The target is bacterial desulfoferrodoxin.

Target sequence: MMRRNQLYACEHCGNIVEIIQAGGPTVRCCGQAMTLLEENTRDASREKHVPVVAEADGGIRVSVGETAHPMTEEHWIPWIEVTQGATILRKHLLPGEKPEAFFAGITGPVVARAYCNLHGHWTRG

Starting minibinder: RLEDRRARYSANGAEFEATPDSAVARQPGRAFRVTFTDPHRLSVDLDVVSAEGTRHLNVRRIPLFQ

Predicted complex (target, then binder):
């Protein structure tokens, strides 16, 4: 059953579907069912994947992770996001950038999430 | 800036809001964001399978370059 905030991947084309409001349907891509990317379950370094959240300068800085994740064309973090209540903020990244994002104007607890193109979906909070 | 560019369109019973990186598709009672990880792909065809049947959605993003 699809749930809010889940990520599904097409193993054929690589596109990612994020569930915003679940209504009971499933989504198929390239003629096949999409694969659920379960959070924090891949057999990969948690220290490079689990987001780290720090409050600073009137906002929230999110780093992926405690140790900087690779940002090569073959292996990088395509985006970082934070959720606070009804607000979702996302920073899309490119290979070669630092694996971090600053979100101004947000204070207090957030859920931070990041997607790794090889190792899936990772969350803190 | 790329993150500030947005377009809206409707197709096949869904409303879409697209940016250079993604598109949000909304239907009554359900919504998805499609994130494009290939900078050369401008659209994707999805089948939404529910109790009411299968609905084909062609989800489009705004090109990265103008």
């Amino acid at each position: 059953m699809m749930r809010r905030n889940q990520l599904y991947a097409c193993e054929h084309c690589g596109n990612i579907v994020e569930i915003i409001q679940a209504g009971g349907p499933t989504v198929r891509c390239c003629g096949q069912a999409m694969t659920l990317l379960e959070e924090n379950t891949r057999d990969a370094s948690r220290e490079k994947h689990v987001p780290v959240v720090a409050e600073a300068d009137g906002g929230i800085r999110v780093s992926v992770g405690e140790t900087a994740h690779p940002m090569t064309e073959e292996h990088w973090i395509p985006w970082i996001e934070v959720t606070q209540g009804a607000t979702i903020l996302r920073k899309h990244l490119l290979p070669g950038e630092k694996p971090e994002a600053f979100f101004a104007g947000i204070t207090g607890p957030v859920v931070a999430r990041a997607y790794c193109n090889l190792h899936g979906h990772w969350t803190r909070g | 800036r790329l993150e500030d560019r947005r377009a809206r369109y409707s197709a096949n019973g869904a409303e879409f809001e697209a940016t250079p990186d993604s598109a949000v598709a909304r239907q009554p009672g359900r919504a998805f964001r499609v994130t494009f990880t290939d900078p050369h792909r401008l659209s994707v065809d999805l089948d939404v399978v529910s109790a009411e049947g299968t609905r084909h959605l062609n989800v489009r993003r705004i090109p990265l370059f103008q």

Every structure and effect on binding here is a computed estimate, not a measurement.

Is the Arg33Asn variant better, worse or the same as the starting binder? Binder Arg33 pairs its backbone with target Glu18, forms a salt bridge to it, and lies against target Ile20, close to the like charge of target Arg90. The prediction is far worse, with no reliable bound arrangement. Asparagine is short and neutral, so it probably gives up both the salt bridge and the packing. The start remains the parent sequence, which is replaced only when a variant beats it.

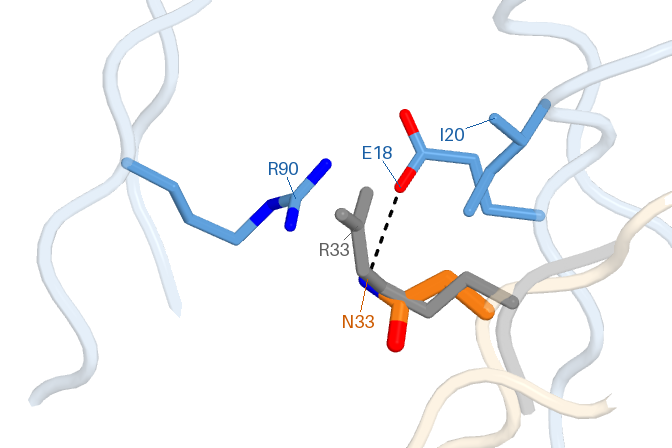
Arg33Asn beside target Glu18, Ile20 and Arg90, with the old side chain in gray, the new one in orange and target residues in blue. Throughout, dashed lines are the polar contacts of just the one model drawn; the description keeps to bonds found in a majority of the models.

Does Arg33Gln/Val34Ala bind more tightly than the parent sequence? It replaces the same arginine and trims its neighbor, which only grazes target Ile16 and Val17. No, predicted binding is much weaker, and again the binder has no clear placement. Glutamine is longer than asparagine but still uncharged, so the missing salt bridge is a plausible cause, though the two changes cannot be separated here.

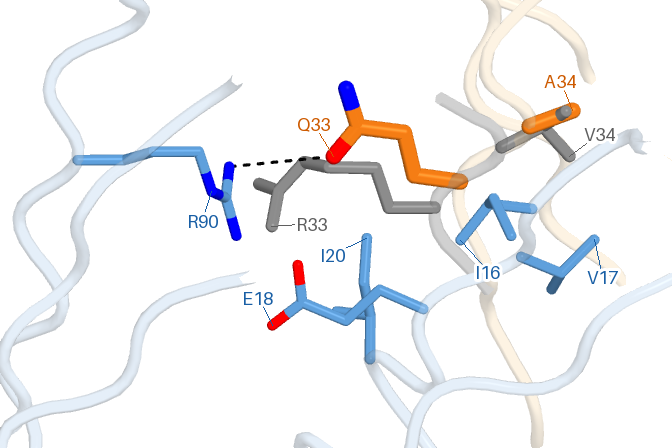
Arg33Gln/Val34Ala with target Ile16, Val17, Glu18, Ile20 and Arg90.

Does Ala31Arg improve the fit at the interface? Binder Ala31 makes backbone hydrogen bonds with target Ile20 and Gln21 and nestles against that isoleucine. No, modelled binding worsens sharply, and no convincing complex forms. Where two backbones run this close, there may be too little room for a long, charged side chain.

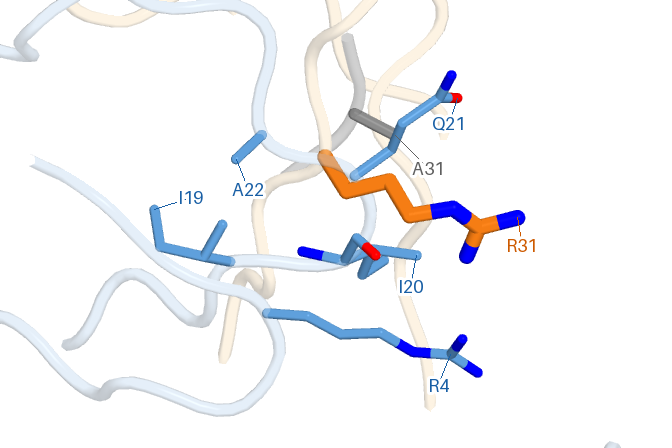
Ala31Arg overlaid on the parent's pose, near target Arg4, Ile20 and Gln21.

Which way does binding move with Thr35Leu? Binder Thr35 pairs with the backbone of target Ile16 and touches target Trp79. Predicted binding moves upward by a large margin. Leucine keeps the backbone bond and contacts target Ile16, Trp79 and Arg90, while binder Thr37 now meets the tryptophan too. A larger, nonpolar side chain likely covers this greasy patch more fully. Thr35Leu joins the parent sequence.

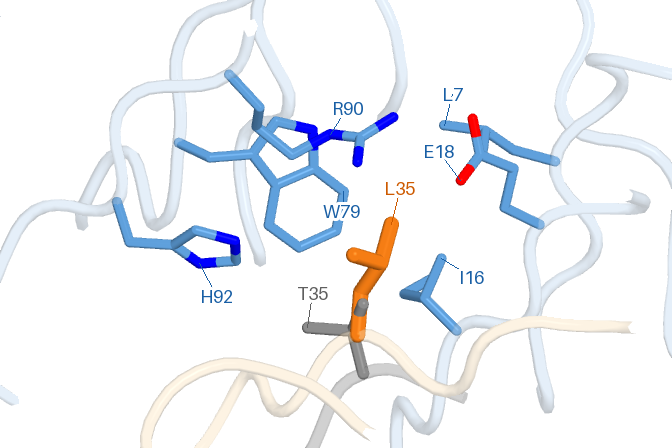
Thr35Leu among target Leu7, Ile16, Trp79 and Arg90.

Does Asp21Phe/Ser22Thr retain less affinity than the parent sequence? Asp21, in a binder loop, rests against target His92, while Ser22 on the adjoining strand has no consistent partner. No, it is predicted to hold more, and both changes carry forward.

The phenylalanine reaches target Leu94 as well as His92, and the threonine brushes that histidine. Elsewhere, binder His40 gains a hydrogen bond and packing with target Glu73, binder Leu64 meets target Leu94, and binder Leu35 loses touch with target Arg90 in this model. An aromatic ring plausibly suits the histidine and leucine better than a carboxylate does, but this variant alone cannot divide the credit.

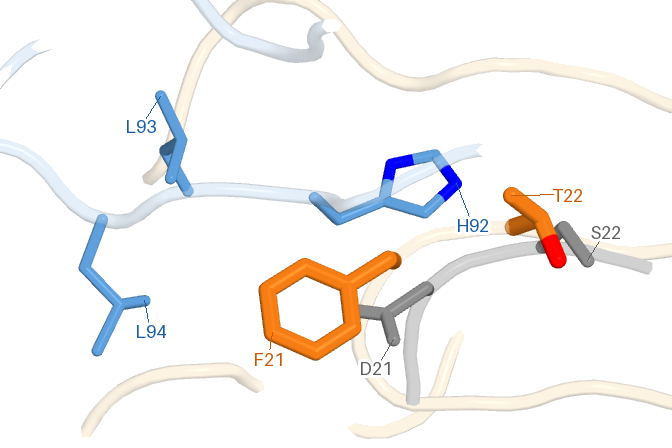
Asp21Phe/Ser22Thr facing target His92, Leu93 and Leu94.

Is Arg30Phe better, worse or the same for binding? Arg30 sits on the same binder strand as Ala31 and leans on target Pro25. Better, by the prediction, so it enters the parent sequence. The ring contacts target Ile19, Ala22, Pro25, Thr26 and Val27. Covering this mostly nonpolar surface seems to outweigh what is lost: the hydrogen bond from binder Thr37 to target Gly14, and the contact of binder Val48 with target Pro25.

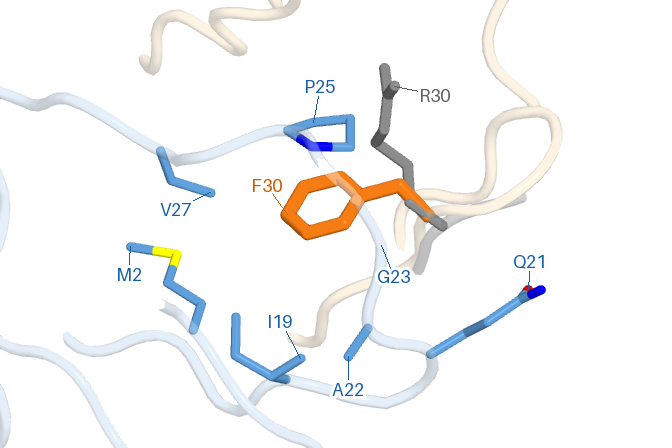
Arg30Phe with target Ile19, Ala22, Pro25 and Val27.

Does Asp47Glu tighten binding? Asp47, on another binder strand, pairs its backbone with target Arg28. No, computed binding is essentially unchanged, and the parent keeps its aspartate. Glutamate preserves the backbone bond and adds a salt bridge to the arginine. Shedding water and restraining two flexible side chains may cost about as much as that bridge returns.

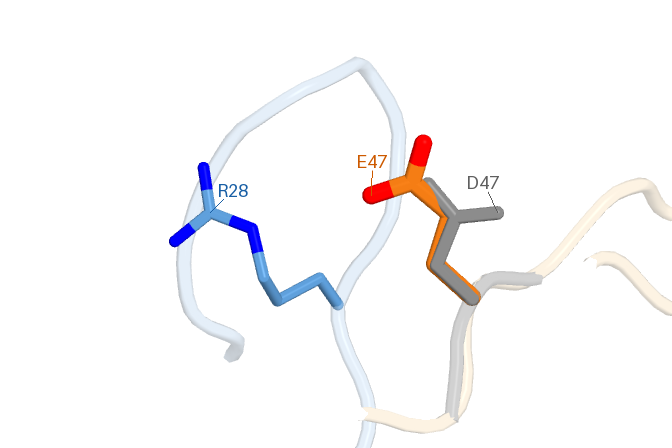
Asp47Glu next to target Arg28.

Does Phe32Arg make the surfaces more complementary? Binder Phe32 sits against target Val17, Ile19 and Val27. No, binding is predicted to worsen greatly, leaving the binder's position uncertain. The likely trouble is that a charge replaces a ring amid hydrocarbon side chains that cannot compensate for it.

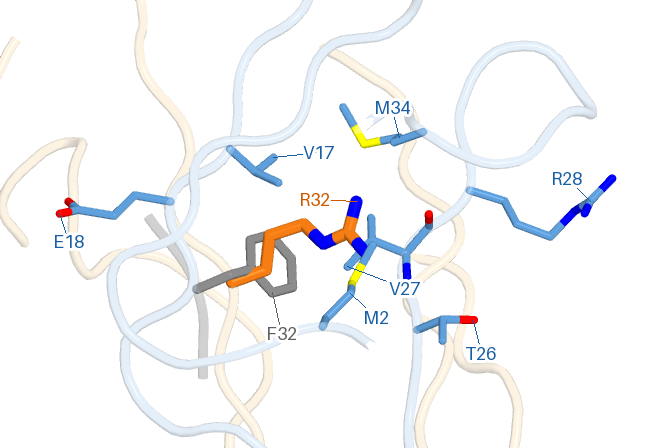
Phe32Arg overlaid on the parent's pose, near target Val17, Val27 and Met34.

In which direction does Arg33Ile take binding? This returns to the binder arginine that bridges to target Glu18 and touches target Ile20. Steeply downward, in the prediction. Isoleucine keeps the backbone bond and the Ile20 contact, but the salt bridge is gone. Binder Val24 and His40 also lose their packing against target Ile20 and Glu73, respectively. Together with the asparagine and glutamine variants, this suggests that the positive charge matters, even with target Arg90 nearby.

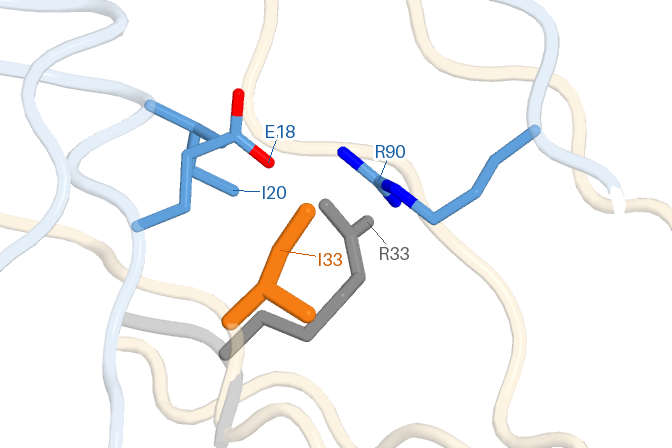
Arg33Ile beside target Glu18, Ile20 and Arg90.

Does Leu35Asp/Val49Gln keep less affinity than the parent sequence? In the parent, binder Leu35 contacts target Ile16, Trp79 and Arg90, and binder Val49 pairs with the backbone of target Thr26 while lying against target Arg28. Yes, it is expected to keep far less, and no dependable complex emerges. Putting a carboxylate on the patch where leucine helped is a reasonable suspect, although the glutamine may contribute.

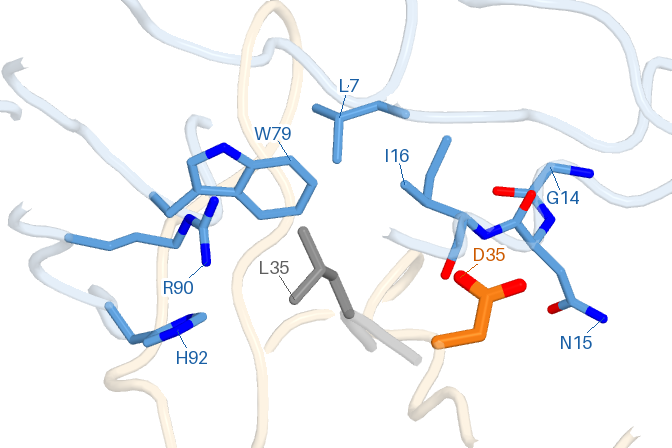
Leu35Asp overlaid on the parent's pose, near target Ile16, Trp79 and Arg90.

Is Leu46Gly better, worse or level with the parent sequence? Leu46 extends from a binder strand to target Val27 and Cys29. It comes out far worse in the prediction, without a well-defined docking position. Glycine removes the side chain and loosens the backbone, so both the packing and the strand itself may suffer.

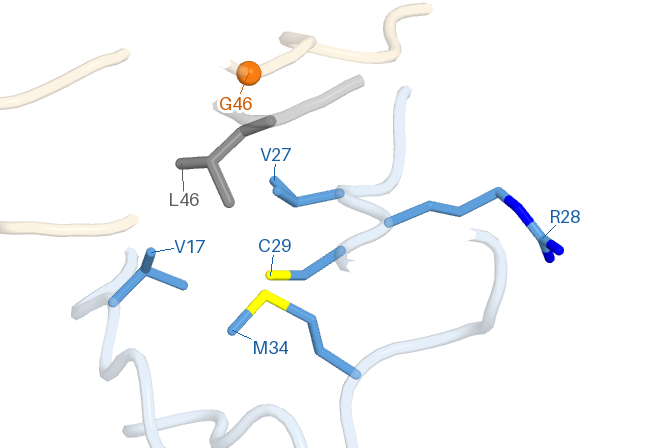
Leu46Gly overlaid on the parent's pose, near target Val17, Val27 and Cys29.

Does Phe21Asn hold the target more tightly? Binder Phe21 spans target His92 and Leu94. No, modelled binding is much weaker. Asparagine still touches the histidine but no longer reaches the leucine. Since binder Thr22 stays in place, this points to the phenylalanine as an important part of the earlier paired change, probably through nonpolar contact.

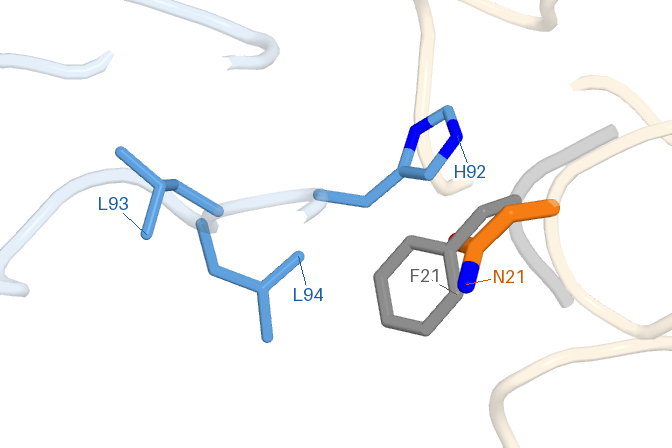
Phe21Asn facing target His92, Leu93 and Leu94.

Does Pro39Leu improve the match with the target? Pro39, in a binder loop, meets target Glu73, Trp76 and Pro95. No, predicted binding is about the same, and the proline stays. Leucine touches the same residues, while binder His40 loses its hydrogen bond and packing with target Glu73. Either nonpolar residue appears to serve, and those histidine contacts may count for little.

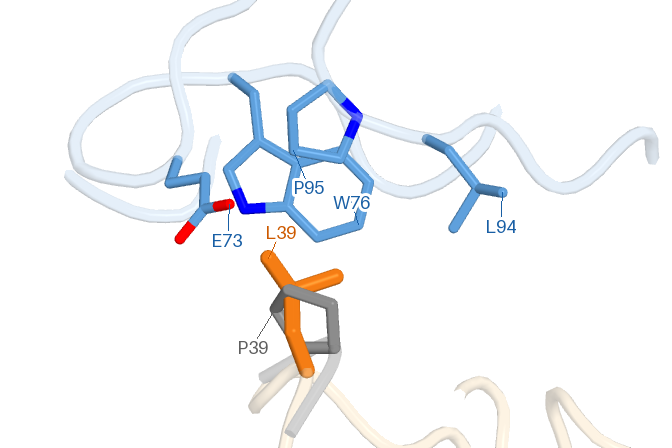
Pro39Leu with target Glu73, Trp76, Leu94 and Pro95.

Where does binding go with Phe30Leu? Binder Phe30 covers target Ile19, Ala22, Pro25, Thr26 and Val27. Nowhere much: the prediction stays flat, and the parent keeps phenylalanine. Leucine contacts only target Ile19 and Pro25, but binder Gly29 gains a backbone hydrogen bond with target Gly23, and binder Ala31 settles against target Gln21. These adjustments may make up for the smaller side chain.

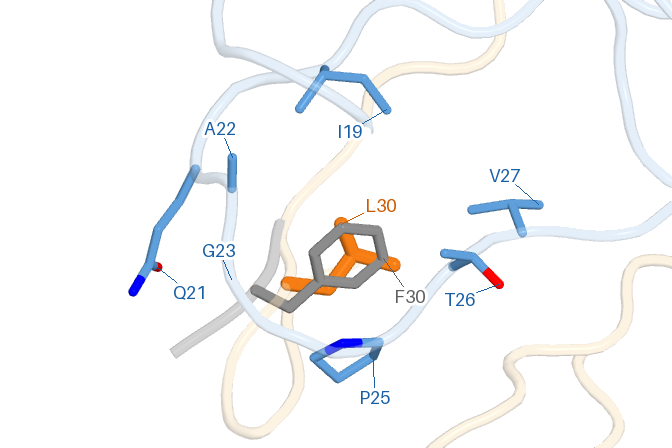
Phe30Leu with target Ile19, Gln21, Gly23 and Pro25.

Does Val34Trp/Thr37Leu retain less affinity than the parent sequence? Binder Val34 skims target Ile16 and Val17, while binder Thr37, in a loop, has a backbone hydrogen bond to target Trp76 and contacts target Pro78, Trp79 and Tyr115. Yes, its predicted affinity is far lower.

The new tryptophan makes only glancing contact. The leucine keeps the threonine's packing partners and adds target Ile16, but lacks the hydrogen bond. Binder Arg41 gains a bond to the backbone of target Cys13, while binder Thr22, His40 and Leu64 lose packing contacts. The extra bulk may shift the binder, though neither change can be blamed alone.

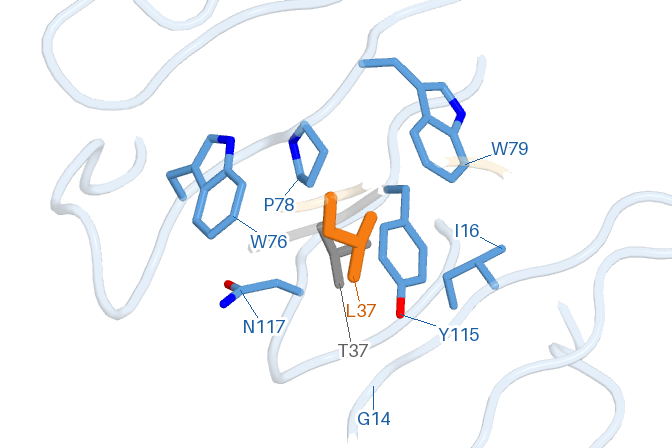
Thr37Leu among target Ile16, Trp76, Pro78, Trp79 and Tyr115.

Is Leu46Val better, worse or the same? It shortens the binder leucine that rests on target Val27 and Cys29. The predicted result is about the same, so the leucine stays. Valine reaches both residues and generally suits strands, which may explain why it is tolerated where glycine is not.

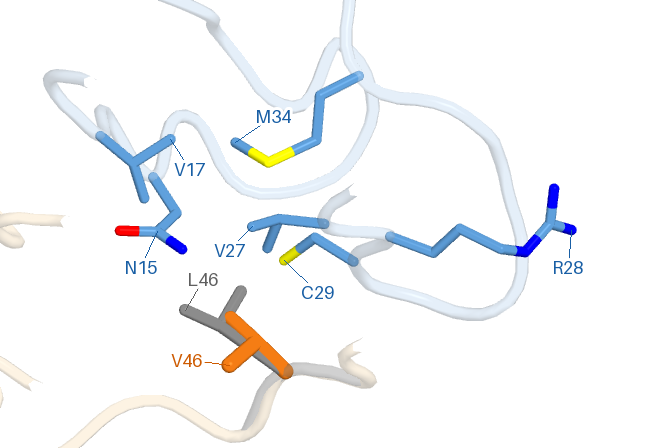
Leu46Val near target Val17, Val27 and Cys29.

The best design overall carries Asp21Phe/Ser22Thr/Arg30Phe/Thr35Leu and is predicted to bind far better than the start.

Final sequence: RLEDRRARYSANGAEFEATPFTAVARQPGFAFRVLFTDPHRLSVDLDVVSAEGTRHLNVRRIPLFQ

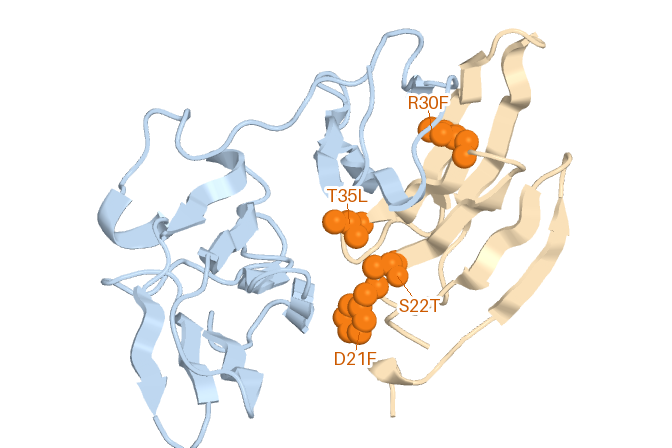
The whole final complex, with the target in pale blue, the binder in pale orange and the side chains that differ from the start as orange spheres.

For this target, the predictions favor a binder that pairs backbone to backbone and covers the nonpolar surface alongside. Binder positions 31, 33 and 35 pair with the target strand running from Ile16 to Gln21, and positions 47 and 49 with target Arg28 and Thr26. The preferred binder side chains are a small alanine at 31, phenylalanine at 21 and 32, leucine at 35, phenylalanine or leucine at 30, and leucine or valine at 46. Arginine at 33, opposite target Glu18, is favored over every replacement tried, whereas an added salt bridge at 47 brings no clear gain.

The predictions argue against neutralizing position 33, placing arginine at 31 or 32, stripping the side chain from 46, or putting a small polar residue at 21. Aspartate at 35 and added bulk at 34 and 37 also look risky, though that evidence comes only from paired changes.